The starting design is an antibody Fv that sits against a mostly helical surface of an ankyrin repeat domain-containing protein from Pseudomonadota.

Target sequence: MFIRQPDHNPEHTRELHAAIRAGKIKALHALIKKGVYVDGTAFDLVRGHMPKQEERLRDHQRKTYYA

Starting design: VH: EVQLVESGGGLVQPKGSLKLSCAASGFTFSDYSMNWVRQAPGKGLEWVARINYKPLDYATYYADSVKDRFTISRDDSQSMLYLQMNNLKTEDTAMYYCVRDPPYYLFGSPDENDGYWGQGTLVTVSA VL: DIQMTQSTSSLSASLGDRVTISCRASQDINKRLNWYQQKPDGTVKVLIYYADKLQSGVPSRFSGSGSGTDYSLTISNLEQEDIATYFCQQDIYFRFTFGGGTKLEIK

Predicted starting complex, target first:
Amino acid sequence: MFIRQPDHNPEHTRELHAAIRAGKIKALHALIKKGVYVDGTAFDLVRGHMPKQEERLRDHQRKTYYA
Amino acid sequence: EVQLVESGGGLVQPKGSLKLSCAASGFTFSDYSMNWVRQAPGKGLEWVARINYKPLDYATYYADSVKDRFTISRDDSQSMLYLQMNNLKTEDTAMYYCVRDPPYYLFGSPDENDGYWGQGTLVTVSA
Amino acid sequence: DIQMTQSTSSLSASLGDRVTISCRASQDINKRLNWYQQKPDGTVKVLIYYADKLQSGVPSRFSGSGSGTDYSLTISNLEQEDIATYFCQQDIYFRFTFGGGTKLEIK
């Protein structure tokens, strides 16, 4: 159950995916700090491109959107 | 119910070719990356190839032992995974398994995380 | 590629025992570690995913733990049906690698 409604803005999603594909860790962190929703494809990309960031993204998603 | 059914295995001579198929049902095939894994008789498991799903650009990856000889492909409209095997060697003798990518899960939910293996198809490369 | 090492290739234990099978990765794999059971008839199923998550339908006597490079599978209260070979496997960077397997026998 979400404690806050996810923002599914397609432009933000494209920016998120591009940052992950490019390995731009600072850009990724800036996007999650701004509240960009981390979708399932983003987690697949993280596993493939920057797996060390996965736990941080899981923690962000849990703290931002779930109780 | 999820099913992965491999076919196309058999006996083939060295330097021959064989095409394996995997028919998928019971899930939305196009949502998953797919793999082939093999096991030679009396040996452990060896990953062979992977093909990503459309959001990951259908990218393909191969084990060094099969690179340039094997080609993985998929047909999302028919829910089929393929492995074209060329220039076969005796060391390619194995049971070949169709494997749905280890499940990804959001937030660690166990209910959405099903890795699935088919029952395998046997490839024997013998002179 | 990331090498996965299971230092114990075979293990013998008694019914009711607690058994721990170890797996070490050549680099940090961020808990992207799965455990598979292969029965003597060759069938393979997932027991544990993401290091410590129990697959649906798997008995709770199976559990996984670990982080970084060191992981383990624990089977408590061994039963006859647990005769199998157990493989660890990493699934990061779009390329799998498997440990060599640990064959478990009940004496």

All structures here are modeled, so every binding effect is a prediction, not a measurement. Binder residues carry H: or L: for the heavy or light chain and are numbered sequentially along each, not by an antibody scheme. Unprefixed residues belong to the target.

CDR-H2 meets Arg21, Thr41, Asp44 and Leu45, while CDR-H3 reaches Phe43, Arg58 and Tyr66. The light chain covers the stretch from Arg47 to Arg58. Between the chains, Arg47 forms salt bridges with H:Asp101 and L:Asp91. Each round mutates the incumbent, the best design so far, and is compared with it.

Round 1. What do H:Y105R and L:F94R together do to binding?

Result: They weaken predicted binding. In the incumbent, H:Tyr105 lies against Arg58, and L:Phe94 in CDR-L3 covers Gly48 and His49. The variant cannot be placed with confidence. Trading two aromatic rings for positive charges near target arginines is plausibly unfavorable, though neither mutation is tested alone.

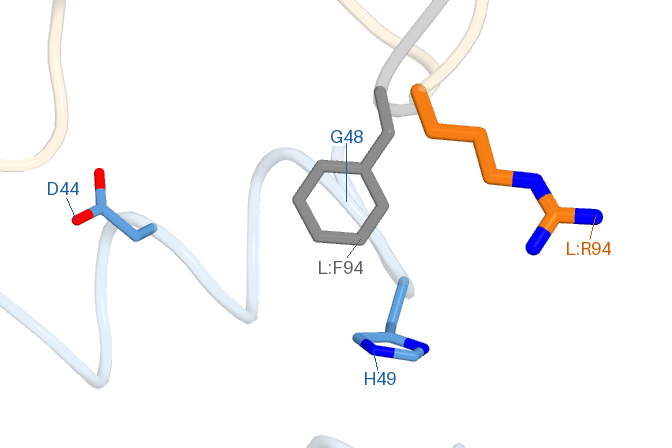
L:F94R near Asp44, Gly48 and His49, overlaid on the earlier pose, with the old side chain gray, the new one orange and target residues blue. Here and below, any dashes link polar atoms that lie close in one sampled model; only those that persist from model to model count as bonds in the text.

Round 2. Does H:D57I reduce the binder's hold on the target?

Result: Yes, the modeled hold is reduced. H:Asp57 in CDR-H2 forms a salt bridge with Arg21, and with isoleucine no reliable pose emerges. A hydrophobic side chain may be a poor neighbor for that charged group.

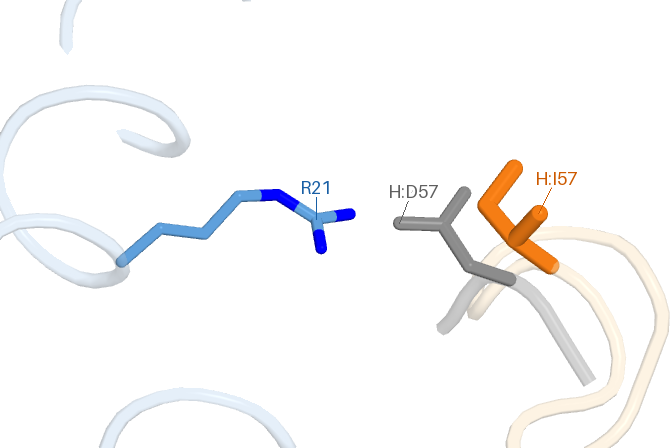
H:D57I beside Arg21, with the variant overlaid on the earlier pose.

Round 3. Were the binder to carry L:N30Y, how would it fare against the incumbent?

Result: Likely far better. L:Asn30 in CDR-L1 rests only on Lys52, whereas tyrosine spans both Pro51 and Lys52. An aromatic face suits a proline ring and the hydrocarbon stem of lysine, which probably explains the gain. L:Tyr50 also picks up packing on Glu54, while H:Leu106 leaves Phe43. This variant becomes the incumbent.

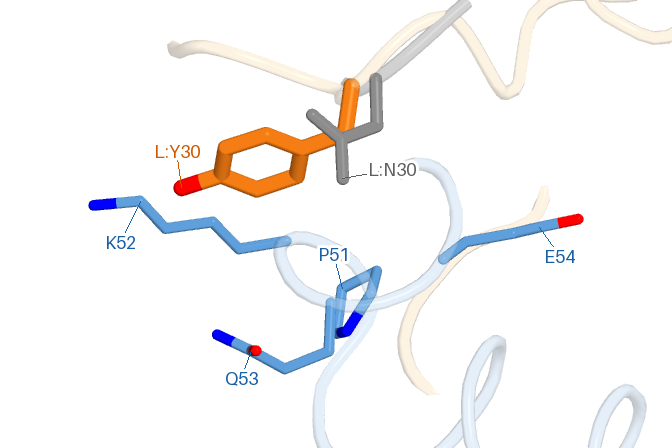
L:N30Y with Pro51, Lys52, Gln53 and Glu54.

Round 4. Does the H:D57E variant lose or gain affinity?

Result: Neither, by prediction. The longer glutamate only grazes Arg21 where aspartate made a salt bridge, and H:Leu106 returns to Phe43. Set beside isoleucine, this suggests that a polar or acidic character matters more here than the bridge itself. The incumbent stays.

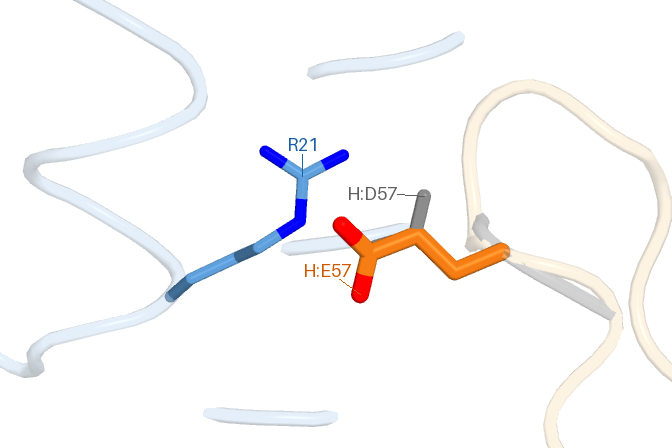
H:D57E beside Arg21.

Round 5. True or false: H:Y53A changes binding very little.

Result: False; predicted binding deteriorates. In the incumbent, H:Tyr53 in CDR-H2 hydrogen bonds to Thr41 and Asp44. Alanine has neither the reach nor a hydroxyl and makes no lasting contact, which likely accounts for the loss.

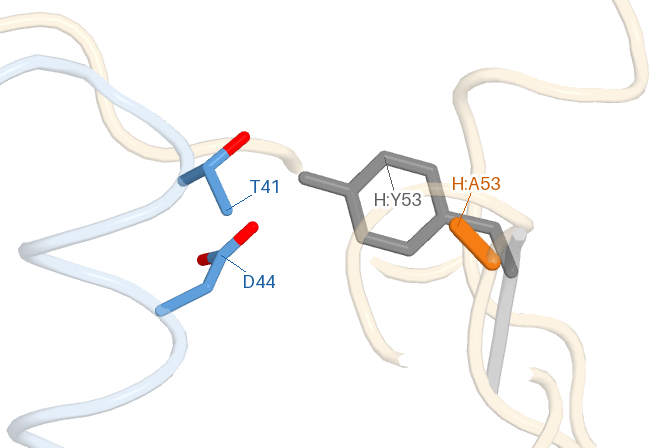
H:Y53A with Thr41 and Asp44.

Round 6. Is the variant with H:L56I and L:F96Y worse at binding than the incumbent?

Result: No, it is predicted to be better. H:Leu56 packs against Asp44 and Leu45, while isoleucine keeps only the hydrophobic partner, Leu45. L:Phe96 in CDR-L3 just brushes Arg47, and tyrosine there has no consistent target contact. These contacts do not explain the gain, and neither mutation can be credited alone. Both are carried forward.

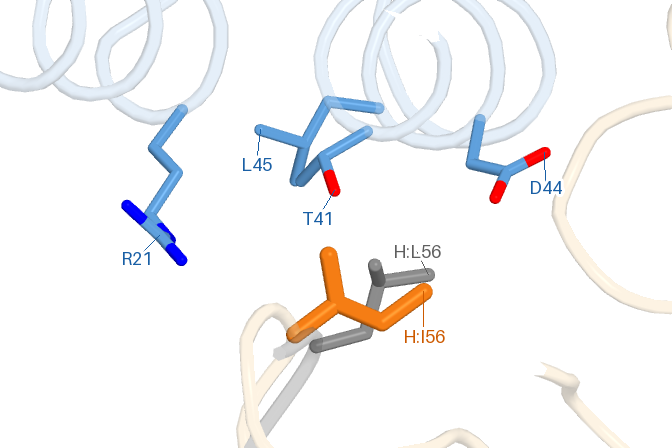
H:L56I with Arg21, Thr41, Asp44 and Leu45.

Round 7. What do L:R32H and L:I92M do to binding?

Result: They sharply weaken modeled binding. L:Arg32 in CDR-L1 packs along Arg47 and forms a salt bridge with Glu54, despite the nearby positive charges of Arg47 and Arg58. L:Ile92 rests on Pro51. The variant has no dependable pose. Shorter, mostly neutral histidine may fail to replace the bridge, but methionine could also contribute.

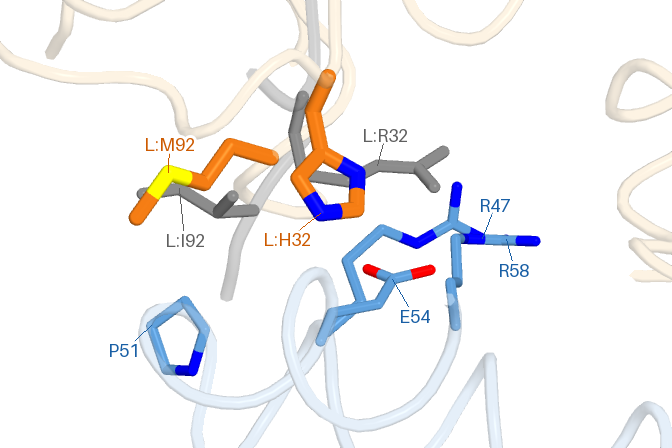
L:R32H and L:I92M with Arg47, Pro51, Glu54 and Arg58.

Round 8. Do H:D101E and L:Y50H loosen the hold on the target?

Result: Yes, a looser hold is expected. Glutamate at H:101 in CDR-H3 keeps the salt bridge to Arg47, but the one from L:Asp91 disappears. L:Tyr50 in CDR-L2 packs on Glu54 and Arg58 and hydrogen bonds to Glu55, whereas histidine hardly reaches Glu54 or Arg58. Either the smaller ring or the disturbed pairing around Arg47 could outweigh a new hydrogen bond from H:Tyr104 to Gln61.

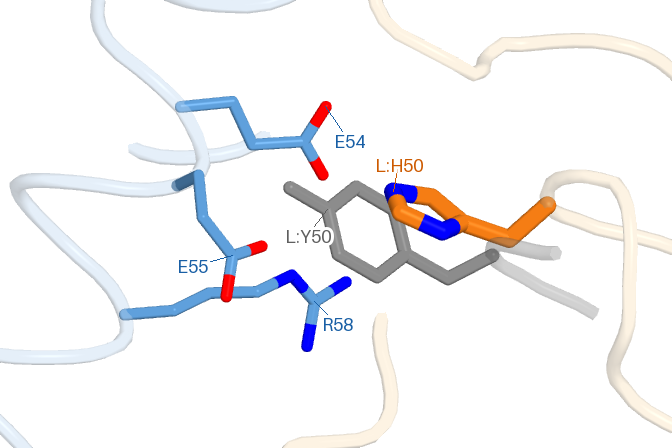
L:Y50H with Glu54, Glu55 and Arg58.

Round 9. With L:R32Q, how would the binder fare against the incumbent?

Result: Likely worse. Glutamine removes the like-charge pairing with Arg47 and Arg58, and it hydrogen bonds to Arg47, Glu54 and the Pro51 backbone. Yet the salt bridge to Glu54 is gone, as is the one between H:Asp101 and Arg47. The charge network seems to be worth more than these neutral hydrogen bonds.

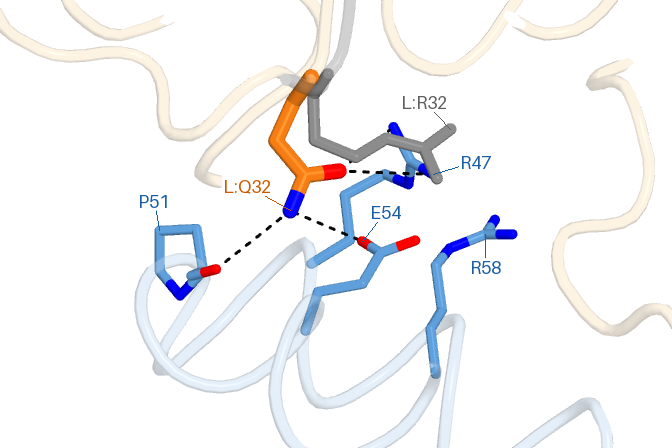
L:R32Q with Arg47, Pro51, Glu54 and Arg58.

Round 10. Does the variant with L:Y93K and L:F94L lose or gain affinity?

Result: It loses a great deal of predicted affinity. L:Tyr93 packs on Pro51 and makes a backbone-to-backbone hydrogen bond with Arg47, while L:Phe94 covers Gly48 and His49. The variant's placement is uncertain. The two rings may be what seats CDR-L3 on this helix, though their separate shares are unknown.

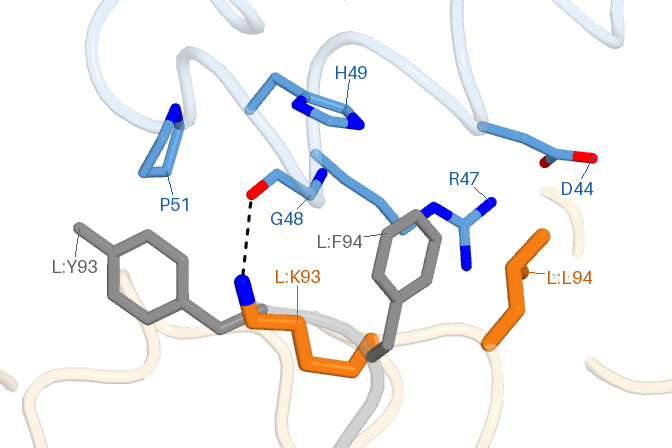
L:Y93K and L:F94L with Asp44, Arg47, Gly48, His49 and Pro51.

Round 11. True or false: H:D101Y with H:L106I makes little difference to binding.

Result: False; computed binding declines. H:Asp101 pairs with Arg47, and H:Leu106 packs against Arg58, Gln61 and Arg62. Neither replacement keeps a steady contact, and L:Asp91 also loses its bridge to Arg47. Leaving that arginine without its acidic partners is a plausible cause, as is the lost leucine packing.

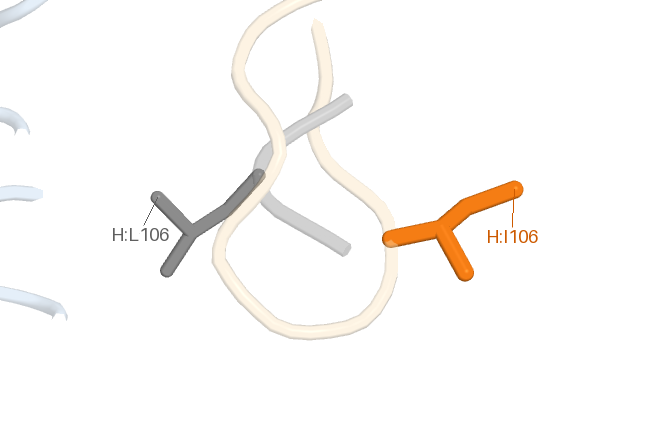
H:L106I, with the old binder overlaid on the new pose and no target residue close enough to draw.

Round 12. Is the variant with H:Y53K and H:D111Q a worse binder than the incumbent?

Result: Yes, it is predicted to be worse. Lysine at H:53 keeps packing on Asp44 and forms a salt bridge with it, but gives up the tyrosine's hydrogen bonds, including the one to Thr41. H:Asp57 also parts from Arg21. Neither side chain at H:111 in CDR-H3 steadily touches the target. A complementary charge may not replace the tyrosine, although an indirect effect of glutamine remains possible.

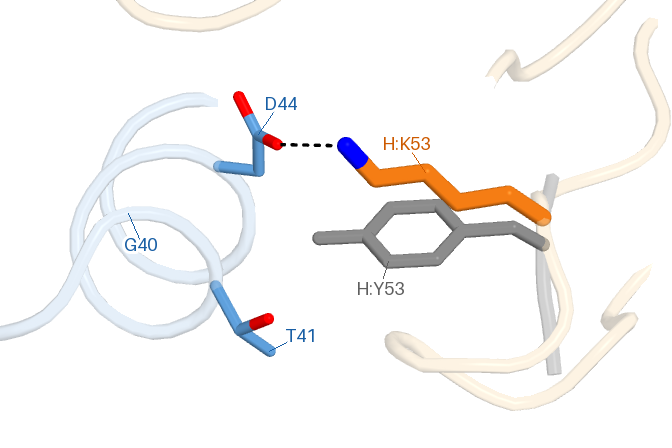
H:Y53K with Gly40, Thr41 and Asp44.

Round 13. What do L:K31R and L:Y93H do to binding?

Result: They greatly weaken predicted binding. Arginine at L:31 in CDR-L1 preserves the lysine's salt bridge to Glu55. Histidine at L:93 still meets Pro51, but the backbone hydrogen bond to Arg47 is lost, and H:Leu106 comes off Arg58. Tyrosine may help position that backbone, though the mutations are not separated and the contact changes look modest for so large a drop.

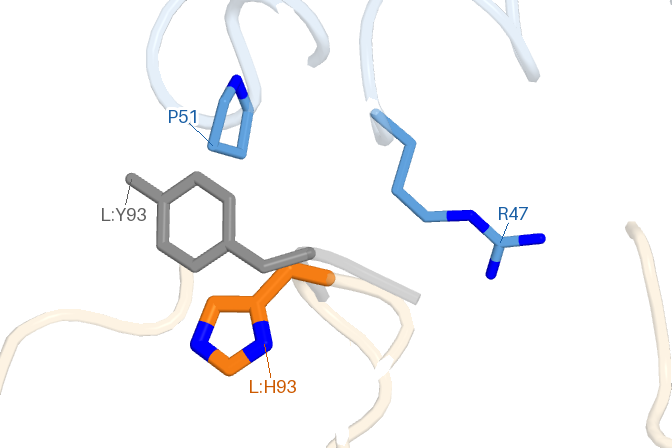
L:Y93H with Arg47 and Pro51, the old binder overlaid on the new pose.

Round 14. Does L:Y50R reduce how well the binder holds on?

Result: No, the modeled hold is about the same. Arginine still packs on Arg58, despite their like charges, but drops the tyrosine's contacts with Glu54 and Glu55. L:Asp91 gains a backbone hydrogen bond to Arg47, which may compensate. Reaching Arg58 appears to matter more here than having a ring. The incumbent stays.

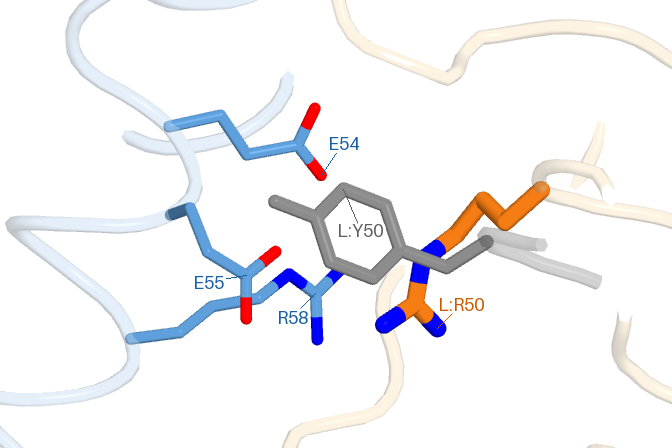
L:Y50R with Glu54, Glu55 and Arg58.

Round 15. Were the binder to carry H:P55G and H:Y104T, how would it fare?

Result: Likely better. H:Tyr104 in CDR-H3 lies over Gly40, Phe43 and Arg58. The smaller threonine nestles among Phe43, Asp44, Arg47 and Glu54, hydrogen bonding to Asp44 and Arg47, with backbone hydrogen bonds to Asp44 and Arg58. H:Pro102 gains a backbone hydrogen bond to Arg47, and H:Tyr105 now meets Phe43.

In CDR-H2, glycine only skims Arg21 and Thr41. The proline's backbone hydrogen bond to Arg21 passes to H:Ile56, and the H:Asp57 salt bridge is lost. A closer CDR-H3 fit is an appealing explanation, but glycine's flexibility may also help. Both mutations enter the incumbent.

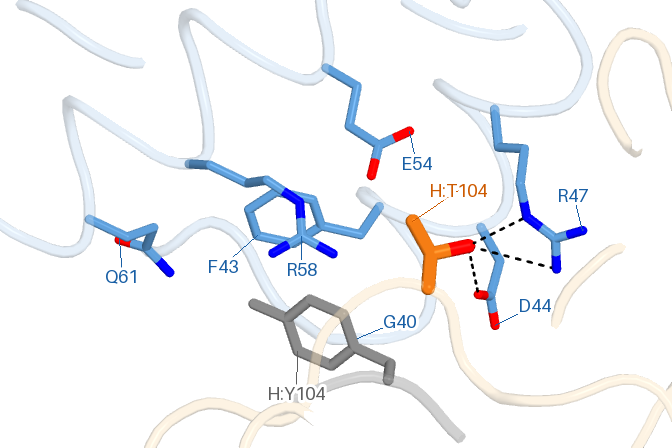
H:Y104T with Gly40, Phe43, Asp44, Arg47, Glu54, Arg58 and Gln61.

Round 16. Does the variant with H:T104D and L:Y50Q lose or gain affinity?

Result: Predicted affinity falls steeply. Aspartate trades the threonine's packing and hydrogen bonds for a salt bridge to Arg58, and the H:Pro102 bond to Arg47 goes too. Glutamine at L:50 hydrogen bonds to Glu54 but no longer packs on it or on Arg58. A carboxylate may be unwelcome between Asp44 and Glu54, though either mutation could be costly.

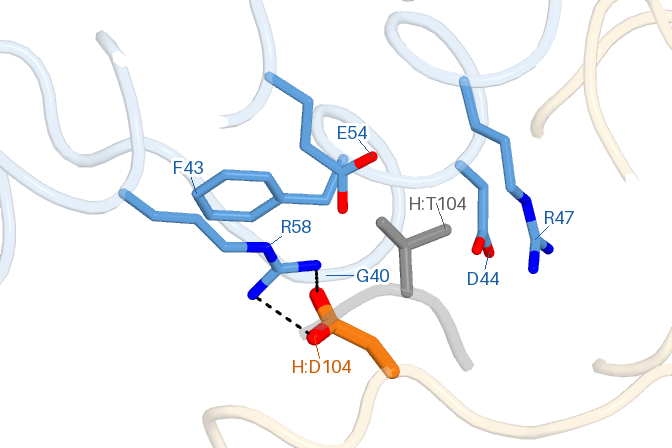
H:T104D with Gly40, Phe43, Asp44, Arg47, Glu54 and Arg58.

Round 17. True or false: H:Y53S leaves binding nearly unchanged.

Result: False; modeled binding deteriorates. Serine keeps a hydroxyl but loses the tyrosine's contacts with Thr41 and Asp44. H:Thr104 also slips from Arg47 and Arg58, and H:Tyr105 from Phe43. Taken with alanine and lysine, this suggests that the site needs a hydroxyl held out on a long, rigid ring.

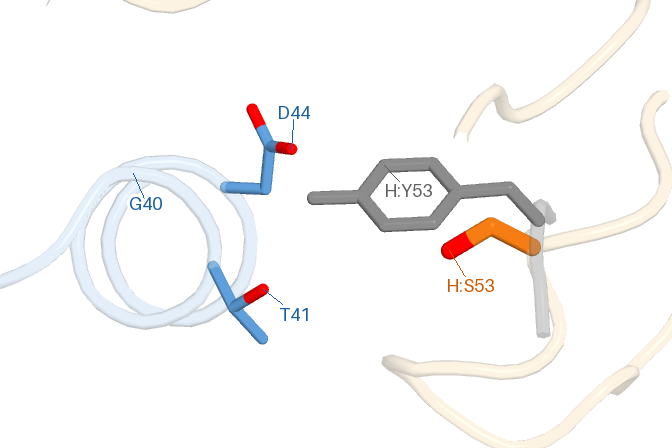
H:Y53S with Gly40, Thr41 and Asp44.

Round 18. Is the variant with L:Y30M and L:R32D worse at binding than the incumbent?

Result: Yes, far worse by prediction. The mutations remove the ring over Pro51 and Lys52 and replace Glu54's positive partner with an acid. No trustworthy pose results. Repulsion from Glu54 and poorer packing are both plausible causes.

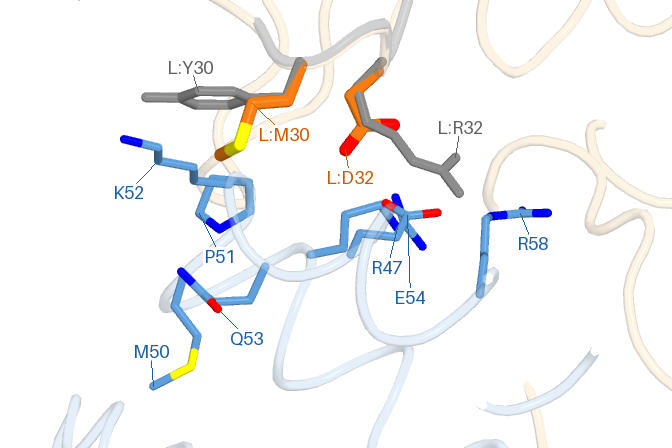
L:Y30M and L:R32D, overlaid on the earlier pose, with Arg47, Met50 to Glu54, and Arg58.

The best design overall comes from round 15 and carries H:P55G, H:L56I, H:Y104T, L:N30Y and L:F96Y. It is predicted to bind far better than the start, with a confidently modeled interface.

Final design: VH: EVQLVESGGGLVQPKGSLKLSCAASGFTFSDYSMNWVRQAPGKGLEWVARINYKGIDYATYYADSVKDRFTISRDDSQSMLYLQMNNLKTEDTAMYYCVRDPPTYLFGSPDENDGYWGQGTLVTVSA VL: DIQMTQSTSSLSASLGDRVTISCRASQDIYKRLNWYQQKPDGTVKVLIYYADKLQSGVPSRFSGSGSGTDYSLTISNLEQEDIATYFCQQDIYFRYTFGGGTKLEIK

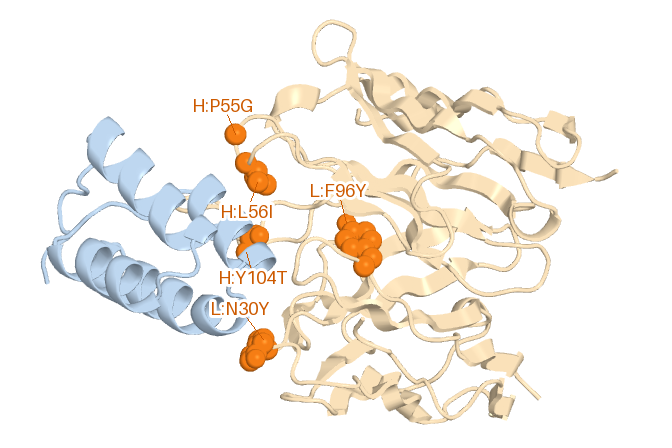
The final complex, with the target pale blue, the binder pale orange and side chains that differ from the start as orange spheres.

What does this target want from a binder? The predictions favor aromatic cover from Gly48 to Lys52, above all tyrosine at L:30, supported by L:Tyr93, L:Phe94 and the aliphatic L:Ile92. Around Arg47 they favor aspartates at H:101 and L:91, with L:Arg32 bridging to Glu54. Thr41 and Asp44 suit tyrosine at H:53. The neighboring site at H:104 suits small, neutral threonine, although its gain comes paired with H:Gly55. H:Tyr105 and H:Phe107 extend the packing across Phe43, Gln61, Tyr65 and Tyr66, and H:Asp111 pairs with Arg58.

There is latitude at L:50, for tyrosine or arginine, and at H:57, for either acid. The predictions disfavor small side chains at H:53, isoleucine at H:57 and removing the positive charge at L:32. On evidence from paired mutations only, they also disfavor replacing the rings at L:93 and L:94, altering H:Asp101 or putting an acid at H:104. A new salt bridge or hydrogen bond does not by itself promise better predicted binding when existing contacts are given up for it.